# Designing a minibinder against an archaeal DUF2190 family protein

The site on this archaeal DUF2190 family protein posed a mixed chemical problem. Its strands presented valine and isoleucine side chains, which favor burial, close to aspartate and glutamate side chains, which are costly to bury without a polar partner. A binder had to accommodate both on one face.

Target sequence: MANEAVIIELLGNEGDVVQYTVAAGTAITKGTLMYLSSDPRTILATSAQGQIFVGIASTDKTATDGATKIGVYTNGIFDLTDSSAGMTLGDICKIGGANLVATSDEAGALATAEHVGLVLETAAANEVVAVKIRK

Starting binder, 88 residues: DSTVRGPVIGYARQRDPETGNVLKVYAYRDGDGYRVMIRVFSKAGPENRLYRLSPEEARNASEIFRRLHPDLYERFRDAFEQVFPELQ

Structure prediction before any mutation:
């Protein structure tokens, strides 16, 4: 895996972890950005723009451990990786690819629930940037 | 446990114009002491280092990191000196 989120601050109660369903055969690395992939309440690692972000994997899961649930952080500050265009302090970002974020039209990202969070520092293309998430 | 959780009590980011490398330094309280996370971003990718400082070590944080990482400290002195002044 590449570009996993790095915890800067866990907010609320230890990042306000929410449990979601995952396929037993799926491997997930702690710090993976996760999206709502299927009904009901089922998530996968992010791969593309337009995905509905739900949180950041709080633990590792192996393909062979038999687990069908994983907890994700929903509240905290994380170092995330910009996909291509950079971001400005105060932007709302959305998923930009596999473990990547991109700046977005704030109204659009919120209306479609695609938002990841508030960009806390200006970053150039492909740089790591602190983002405050709350989902 | 090596996980940082917050709150951050000190932060600096510095770019080295010669190499294009970037350093981020985060400081945290951790019980009666502190943790320091140092992230370096280069063409080889990110490198993360996490340290625990006892209360005694924290009083000498700048000197400790000058000895541990002399080249890094000299190259990114402003960031370390912004965060450390002996952790406030």

All structures and binding effects described here were predicted by computation, and none was measured. Each trial was made on the best design so far, called the parent, and compared with it.

## 1. R5Q

R5Q sent computed binding sharply down. In a binder loop, Arg5 had lain against the target's Leu10, shared a backbone hydrogen bond with it and formed a salt bridge with Glu14. Gln5 kept no lasting contact. A neutral amide cannot form a salt bridge, and the loss of the backbone bond as well suggested that this part of the loop had come loose.

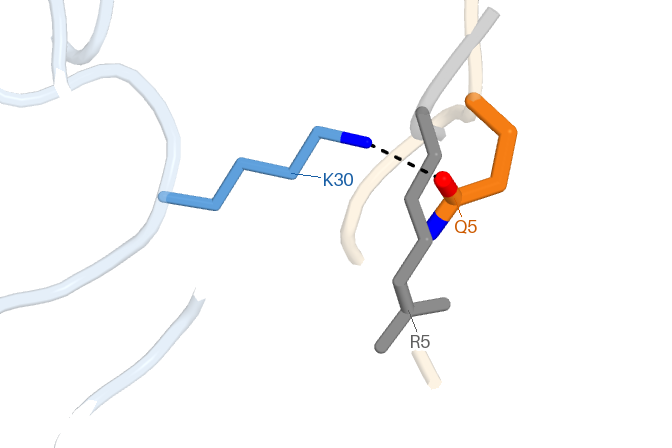
R5Q near target Lys30, with the old binder laid onto the new pose, the old side chain in gray, the new one in orange and target residues in blue. In every panel, a dashed line is a polar contact in that particular model; the text follows the consensus of the predictions, so the two can differ.

## 2. M37F

With M37F, computed binding went up. Position 37, on the binder's third strand, rested against the target's Val6 both before and after. The contacts did not explain the gain, though a broad, rigid ring may cover this nonpolar patch better than a flexible methionine. The variant became the parent.

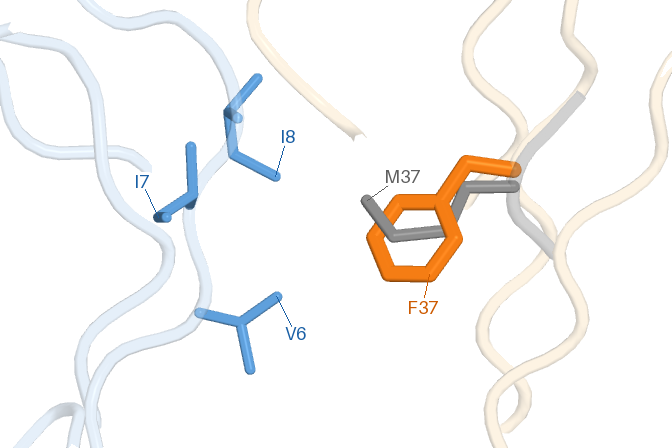
M37F beside target Val6, Ile7 and Ile8.

## 3. Y26F + F41N

Computed binding fell steeply with Y26F + F41N, and the complex could not be modelled reliably. On the binder's second strand, Tyr26 had leaned on the target's Ile8 and hydrogen-bonded to Asp79. On the third, Phe41 had covered the target's Val128. The pair removed a hydroxyl from beside an acid and put a polar amide beside a valine, so either change could have been responsible.

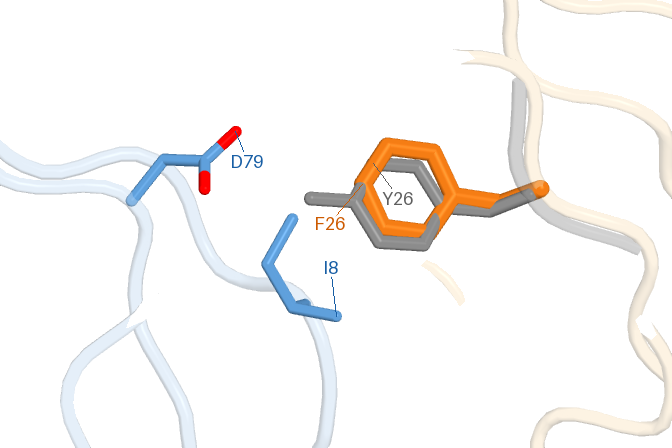
Y26F with target Ile8 and Asp79, the variant laid onto the parent's pose.

## 4. V8S + Y11H + F41M

V8S + Y11H + F41M brought computed binding far down, leaving the binder's placement uncertain. On its first strand, Val8 had made a backbone hydrogen bond to the target's Glu9, and Tyr11 a hydrogen bond to Glu121. Serine favors strands less than valine, histidine is shorter than tyrosine, and methionine lacks the ring that Phe41 had set against the target's Val128. These effects could not be separated.

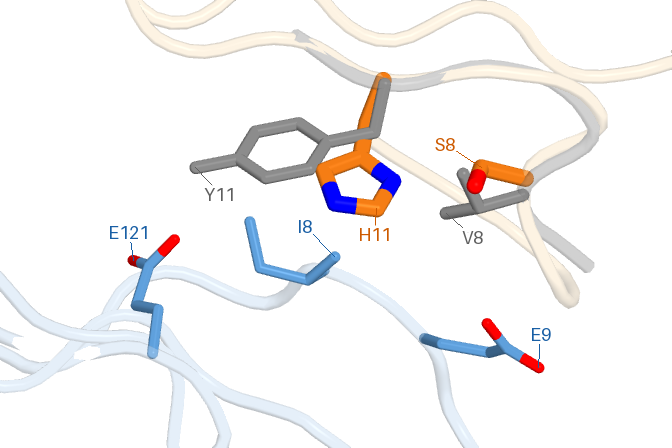
V8S and Y11H with target Ile8, Glu9 and Glu121, the variant laid onto the parent's pose.

## 5. Y11E

Y11E alone drove computed binding sharply down, and no dependable model of the complex emerged. The binder's Tyr11 had hydrogen-bonded to the target's Glu121. The change put a carboxylate where it would face another, making charge repulsion a likely cause.

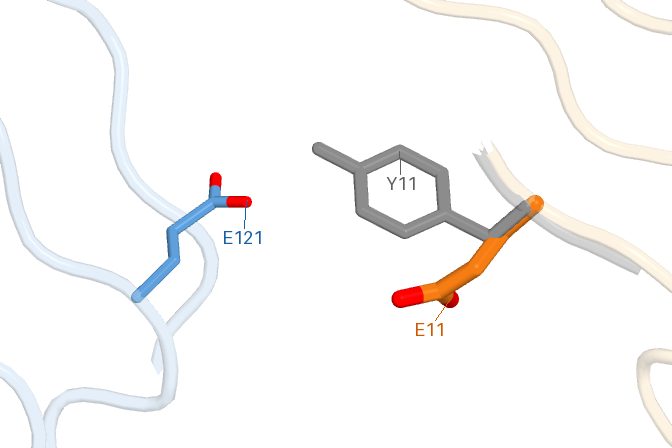
Y11E and target Glu121, the variant laid onto the parent's pose.

## 6. S2D + R5A + Y28W

Computed binding went down with S2D + R5A + Y28W. Binder position 2 stayed clear of the target. Ala5 only grazed the target's Glu9 and Leu10, giving up the arginine's backbone bond and its salt bridge to Glu14. On the second strand, Trp28 preserved Tyr28's hydrogen bond to the backbone of target Ile8 and added packing against that residue, while the binder's Val8 settled against Glu9. These gains may have softened the loss of Arg5, but no variant tested that separately.

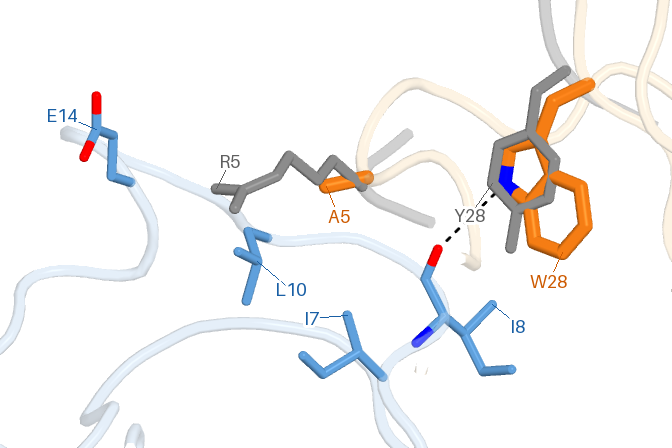
R5A and Y28W among target Ile7, Ile8, Leu10 and Glu14.

## 7. G6V + K24R + Y28M

After G6V + K24R + Y28M, computed binding dropped heavily and the binding mode was unresolved. The binder's loop residue Gly6 had brushed the target's Ile8 and Glu9, where valine might crowd the interface. Lys24, on the second strand, had formed salt bridges with the target's Asp79 and Glu121; arginine kept the charge but altered its shape and reach. Methionine could not reproduce Tyr28's hydrogen bond to the target's backbone. Any of these could have contributed.

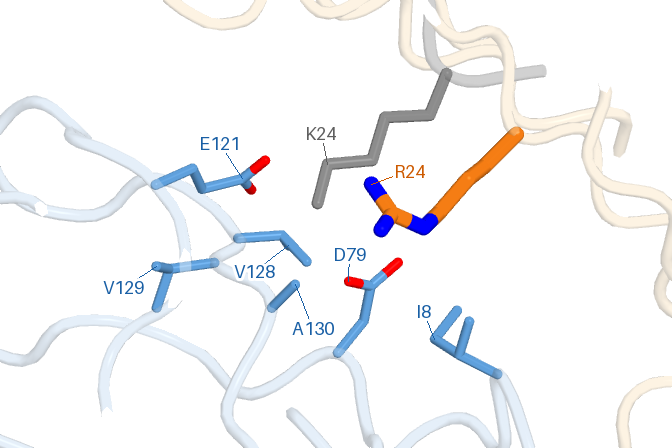
K24R with target Ile8, Asp79, Glu121, Val128, Val129 and Ala130.

## 8. Y11R + Y26M + F41Y

Y11R + Y26M + F41Y produced a large fall in computed binding, with no trustworthy arrangement of the chains. Arginine might have complemented the target's Glu121, the partner of binder Tyr11. However, Met26 removed the ring and hydroxyl that had met the target's Ile8 and Asp79, and Tyr41 added a hydroxyl near the nonpolar Val128. The arginine's own effect remained unknown.

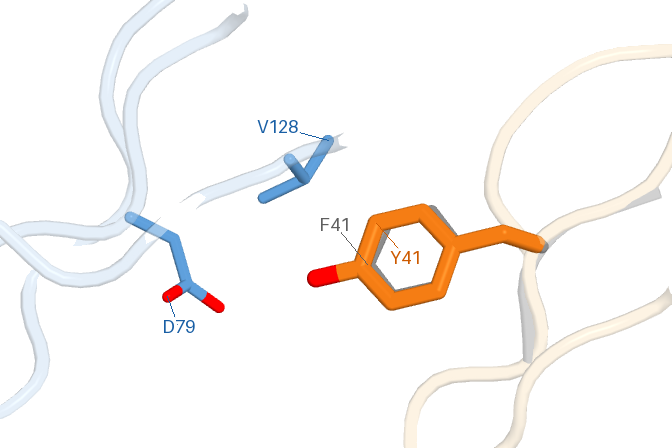
F41Y with target Asp79 and Val128, the variant laid onto the parent's pose.

## 9. Y11K + F41D

Computed binding went far down for Y11K + F41D, and the model could not place the binder with confidence. Lys11 offered a positive charge in place of the hydrogen bond to the target's Glu121. Asp41 replaced the ring over the target's Val128 with a negative charge, on an already acidic surface. The aspartate seemed the likelier liability, though it was not tested alone.

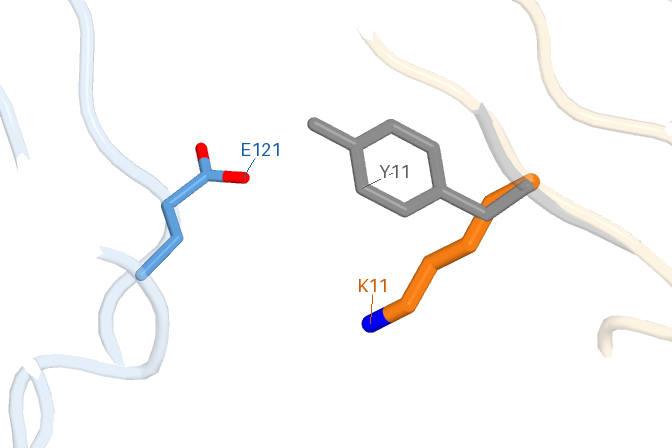
Y11K and target Glu121, the variant laid onto the parent's pose.

## 10. R5Q + V8I + Y28H

R5Q + V8I + Y28H took computed binding steeply down. The binder's Gln5 again lost the arginine's hold on the target's Leu10 and Glu14. Ile8 of the binder lay against the target's Ile8 and Glu9 but lacked Val8's backbone hydrogen bond. His28, shorter than tyrosine, only skimmed the target's Ile8 and no longer bonded to its backbone. R5Q had caused a large fall by itself, so the cost of the other changes was unclear.

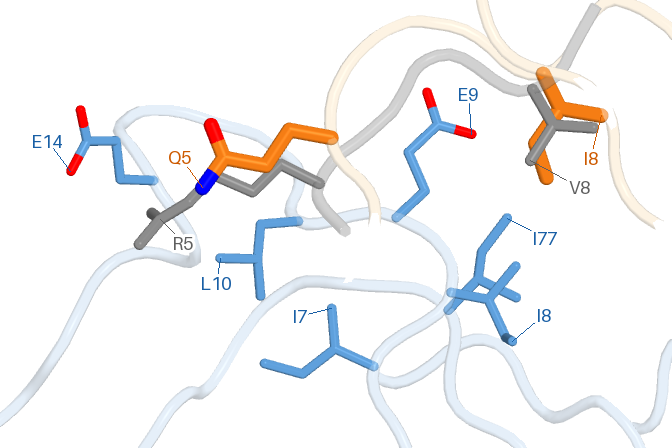
R5Q and V8I with target Ile7, Ile8, Glu9, Leu10, Glu14 and Ile77.

## 11. V4P + P7R + Y11M

V4P + P7R + Y11M raised computed binding. Like the residues they replaced, the binder's Pro4, in the loop, only brushed the target's Ile7 and Ile8, and Arg7, on the first strand, only brushed Glu9. Met11 gave up the hydrogen bond to the target's Glu121, showing that this bond was dispensable here.

Other contacts shifted. The binder's Arg13 lost its hydrogen bond to the backbone of target Thr122, but gained one to the backbone of Val128 and a salt bridge with Glu127. Binder Val8 came to rest against Glu9, while Tyr26 lost its bond to Asp79. The gain may have come from this reseating, with no single change identifiable as the cause. All three were carried into the new parent.

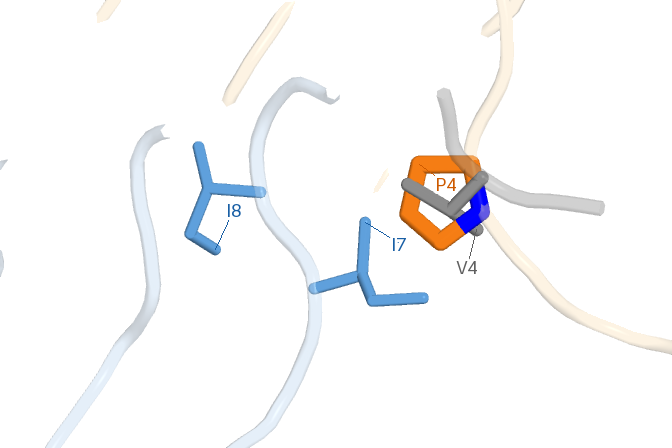
V4P beside target Ile7 and Ile8.

## 12. D1E + Y26H + F37N

With D1E + Y26H + F37N, computed binding plunged and no credible complex was found. The binder's Asp1 had made no persistent contact. In this parent, Tyr26 lay against the target's Ile8, and Phe37 against Val6 and Ile8. Smaller, more polar side chains at both positions probably left this hydrophobic patch poorly covered.

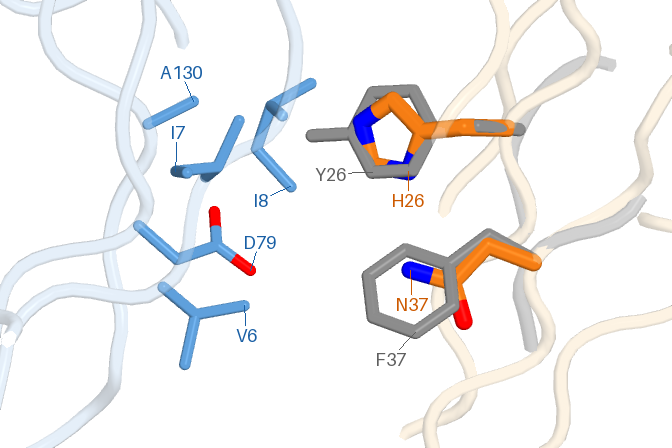
F37N and Y26H with target Val6, Ile7, Ile8, Asp79 and Ala130, the variant laid onto the parent's pose.

## 13. S2E + V8L

S2E + V8L lowered computed binding. Binder position 2 still did not engage the target. Val8 had both rested against the target's Glu9 and made a backbone hydrogen bond to it, whereas Leu8 kept only a glancing contact. The binder's Tyr26 regained its hydrogen bond to Asp79, but that evidently did not compensate.

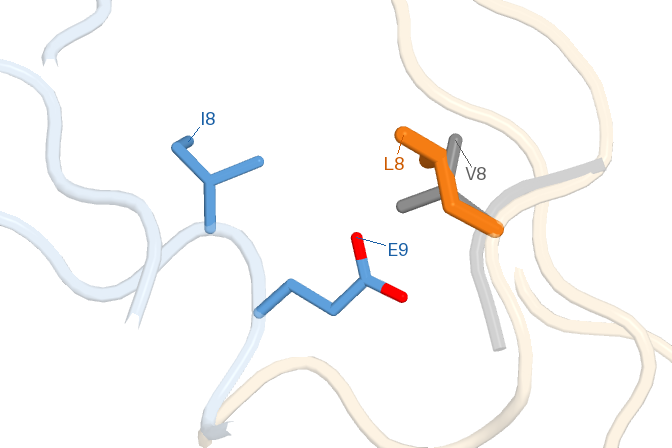
V8L, from S2E + V8L, beside target Ile8 and Glu9.

## 14. V8L + E74A

Computed binding also went down for V8L + E74A. This time the binder's Leu8 sat against the target's Glu9, but the backbone hydrogen bond was again missing, a possible reason for the decline. Position 74, in the binder's second helix, had no regular target contact with either side chain. The bond from binder Tyr26 to Asp79 returned here too.

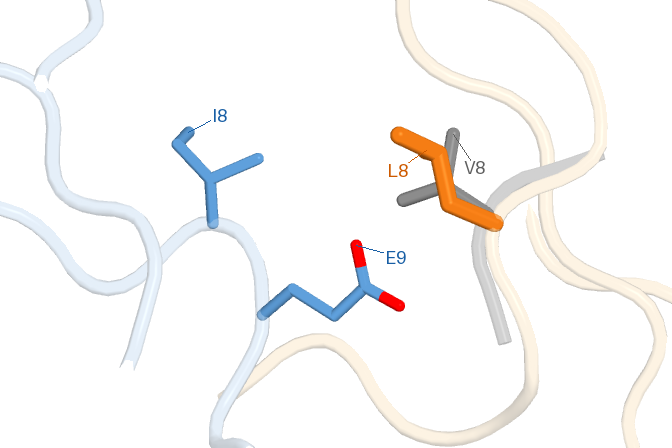
V8L, from V8L + E74A, beside target Ile8 and Glu9.

## 15. R13M + Y26A + F37L

R13M + Y26A + F37L pushed computed binding far down, and the predicted pose was unreliable. On the binder's first strand, Arg13 had lain along the target's Glu121 and Ala123, formed salt bridges with Glu121 and Glu127, and hydrogen-bonded to the backbone of Val128. Methionine could supply only the nonpolar part of that. Ala26 and Leu37 also removed the rings over the target's Val6 and Ile8, so both polar and hydrophobic contacts were probably compromised.

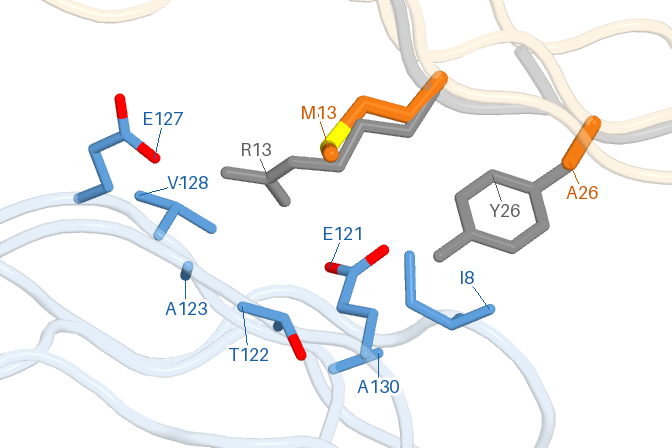
R13M and Y26A with target Ile8, Glu121, Thr122, Ala123, Glu127, Val128 and Ala130, the variant laid onto the parent's pose.

## 16. V8L + F84L

Computed binding went up with V8L + F84L, which became the parent. The binder's Leu8 kept the backbone hydrogen bond to the target's Glu9 and nestled against both Glu9 and Ile8. Binder Tyr26 recovered its bond to Asp79 and also pressed against it. Position 84, in the second helix, made no sustained target contact before or after.

Among the V8L variants, only this one kept the backbone bond, and only this one improved the prediction. F84L may have helped indirectly by adjusting the binder's fold, but neither change was tested alone.

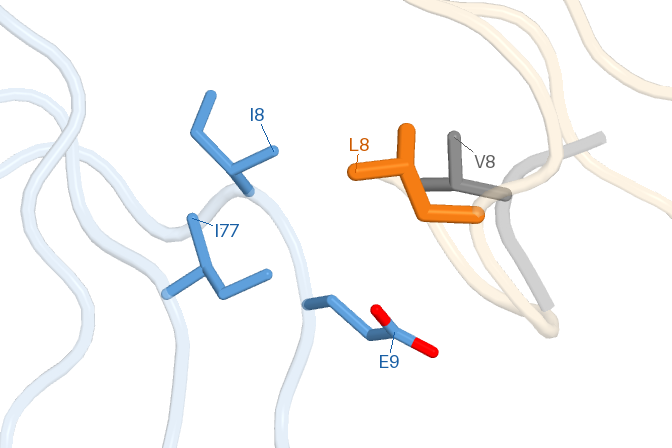
V8L, from V8L + F84L, with target Ile8, Glu9 and Ile77.

## 17. G6N + K24W

G6N + K24W caused a steep drop in computed binding, with the binder's position left in doubt. Its Gly6 had lightly touched the target's Glu9, and asparagine added bulk there. Trp24 put a large neutral ring where lysine had paired with the target's Asp79 and Glu121. Losing those salt bridges was a plausible cause, although the glycine change could not be excluded.

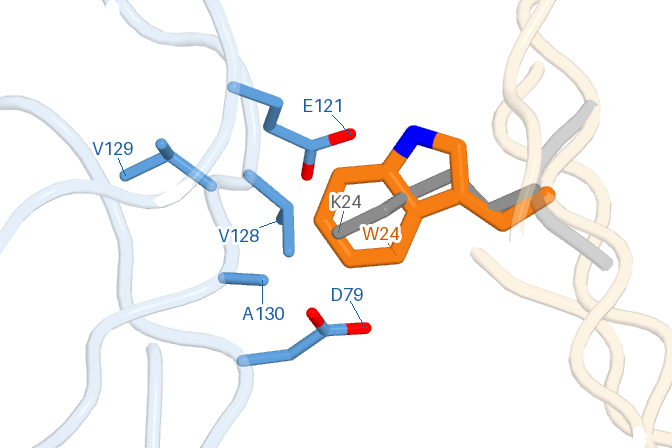
K24W with target Asp79, Glu121, Val128, Val129 and Ala130, the variant laid onto the parent's pose.

## The final design

The best design came from trial 16 and carried V4P + P7R + V8L + Y11M + M37F + F84L. Its computed binding was far above that of the start, and its interface was predicted with confidence.

Final sequence: DSTPRGRLIGMARQRDPETGNVLKVYAYRDGDGYRVFIRVFSKAGPENRLYRLSPEEARNASEIFRRLHPDLYERFRDAFEQVLPELQ

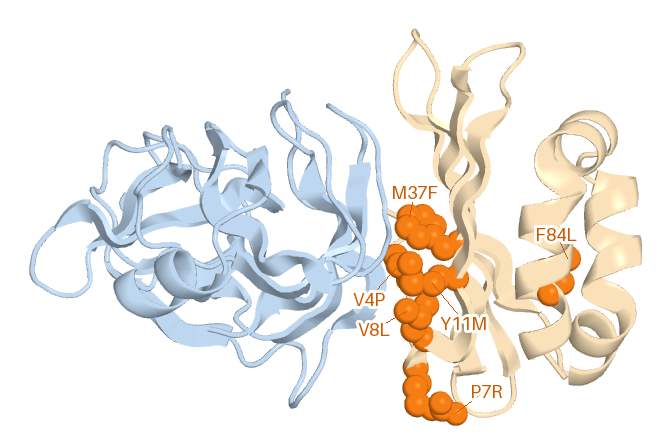
The whole final complex, with the target in pale blue, the binder in pale orange and side chains that differ from the start as orange spheres.

## What the target wants from a binder

The predictions favored aromatic cover for the target's hydrophobic strands: binder Phe37 over Val6 and Ile8, Tyr26 and Tyr28 against Ile8, and Phe41 over Val128. The tyrosines also offered hydrogen bonds, Tyr26 to Asp79 and Tyr28 to the backbone of Ile8. Only Phe37 was supported by an isolated change. At binder position 8, the models favored a nonpolar residue seated so that its backbone bonded to the target's Glu9.

The target's acids were met by positive side chains in the favored designs: binder Arg13 with Glu121 and Glu127, Arg15 with Glu127, Lys24 with Asp79 and Glu121, and Arg39 with Asp79. Arg15 and Arg39 were never varied. Keeping Arg5 was also favored, although it was not among the final model's main contacts.

The clearest changes to avoid were glutamine at binder position 5 and glutamate at position 11, where neutral methionine was accepted. Computed binding also fell in every variant that replaced Gly6, Arg13, Lys24, Tyr26, Tyr28, Phe37 or Phe41, but those changes always came with others, so their individual costs remained uncertain.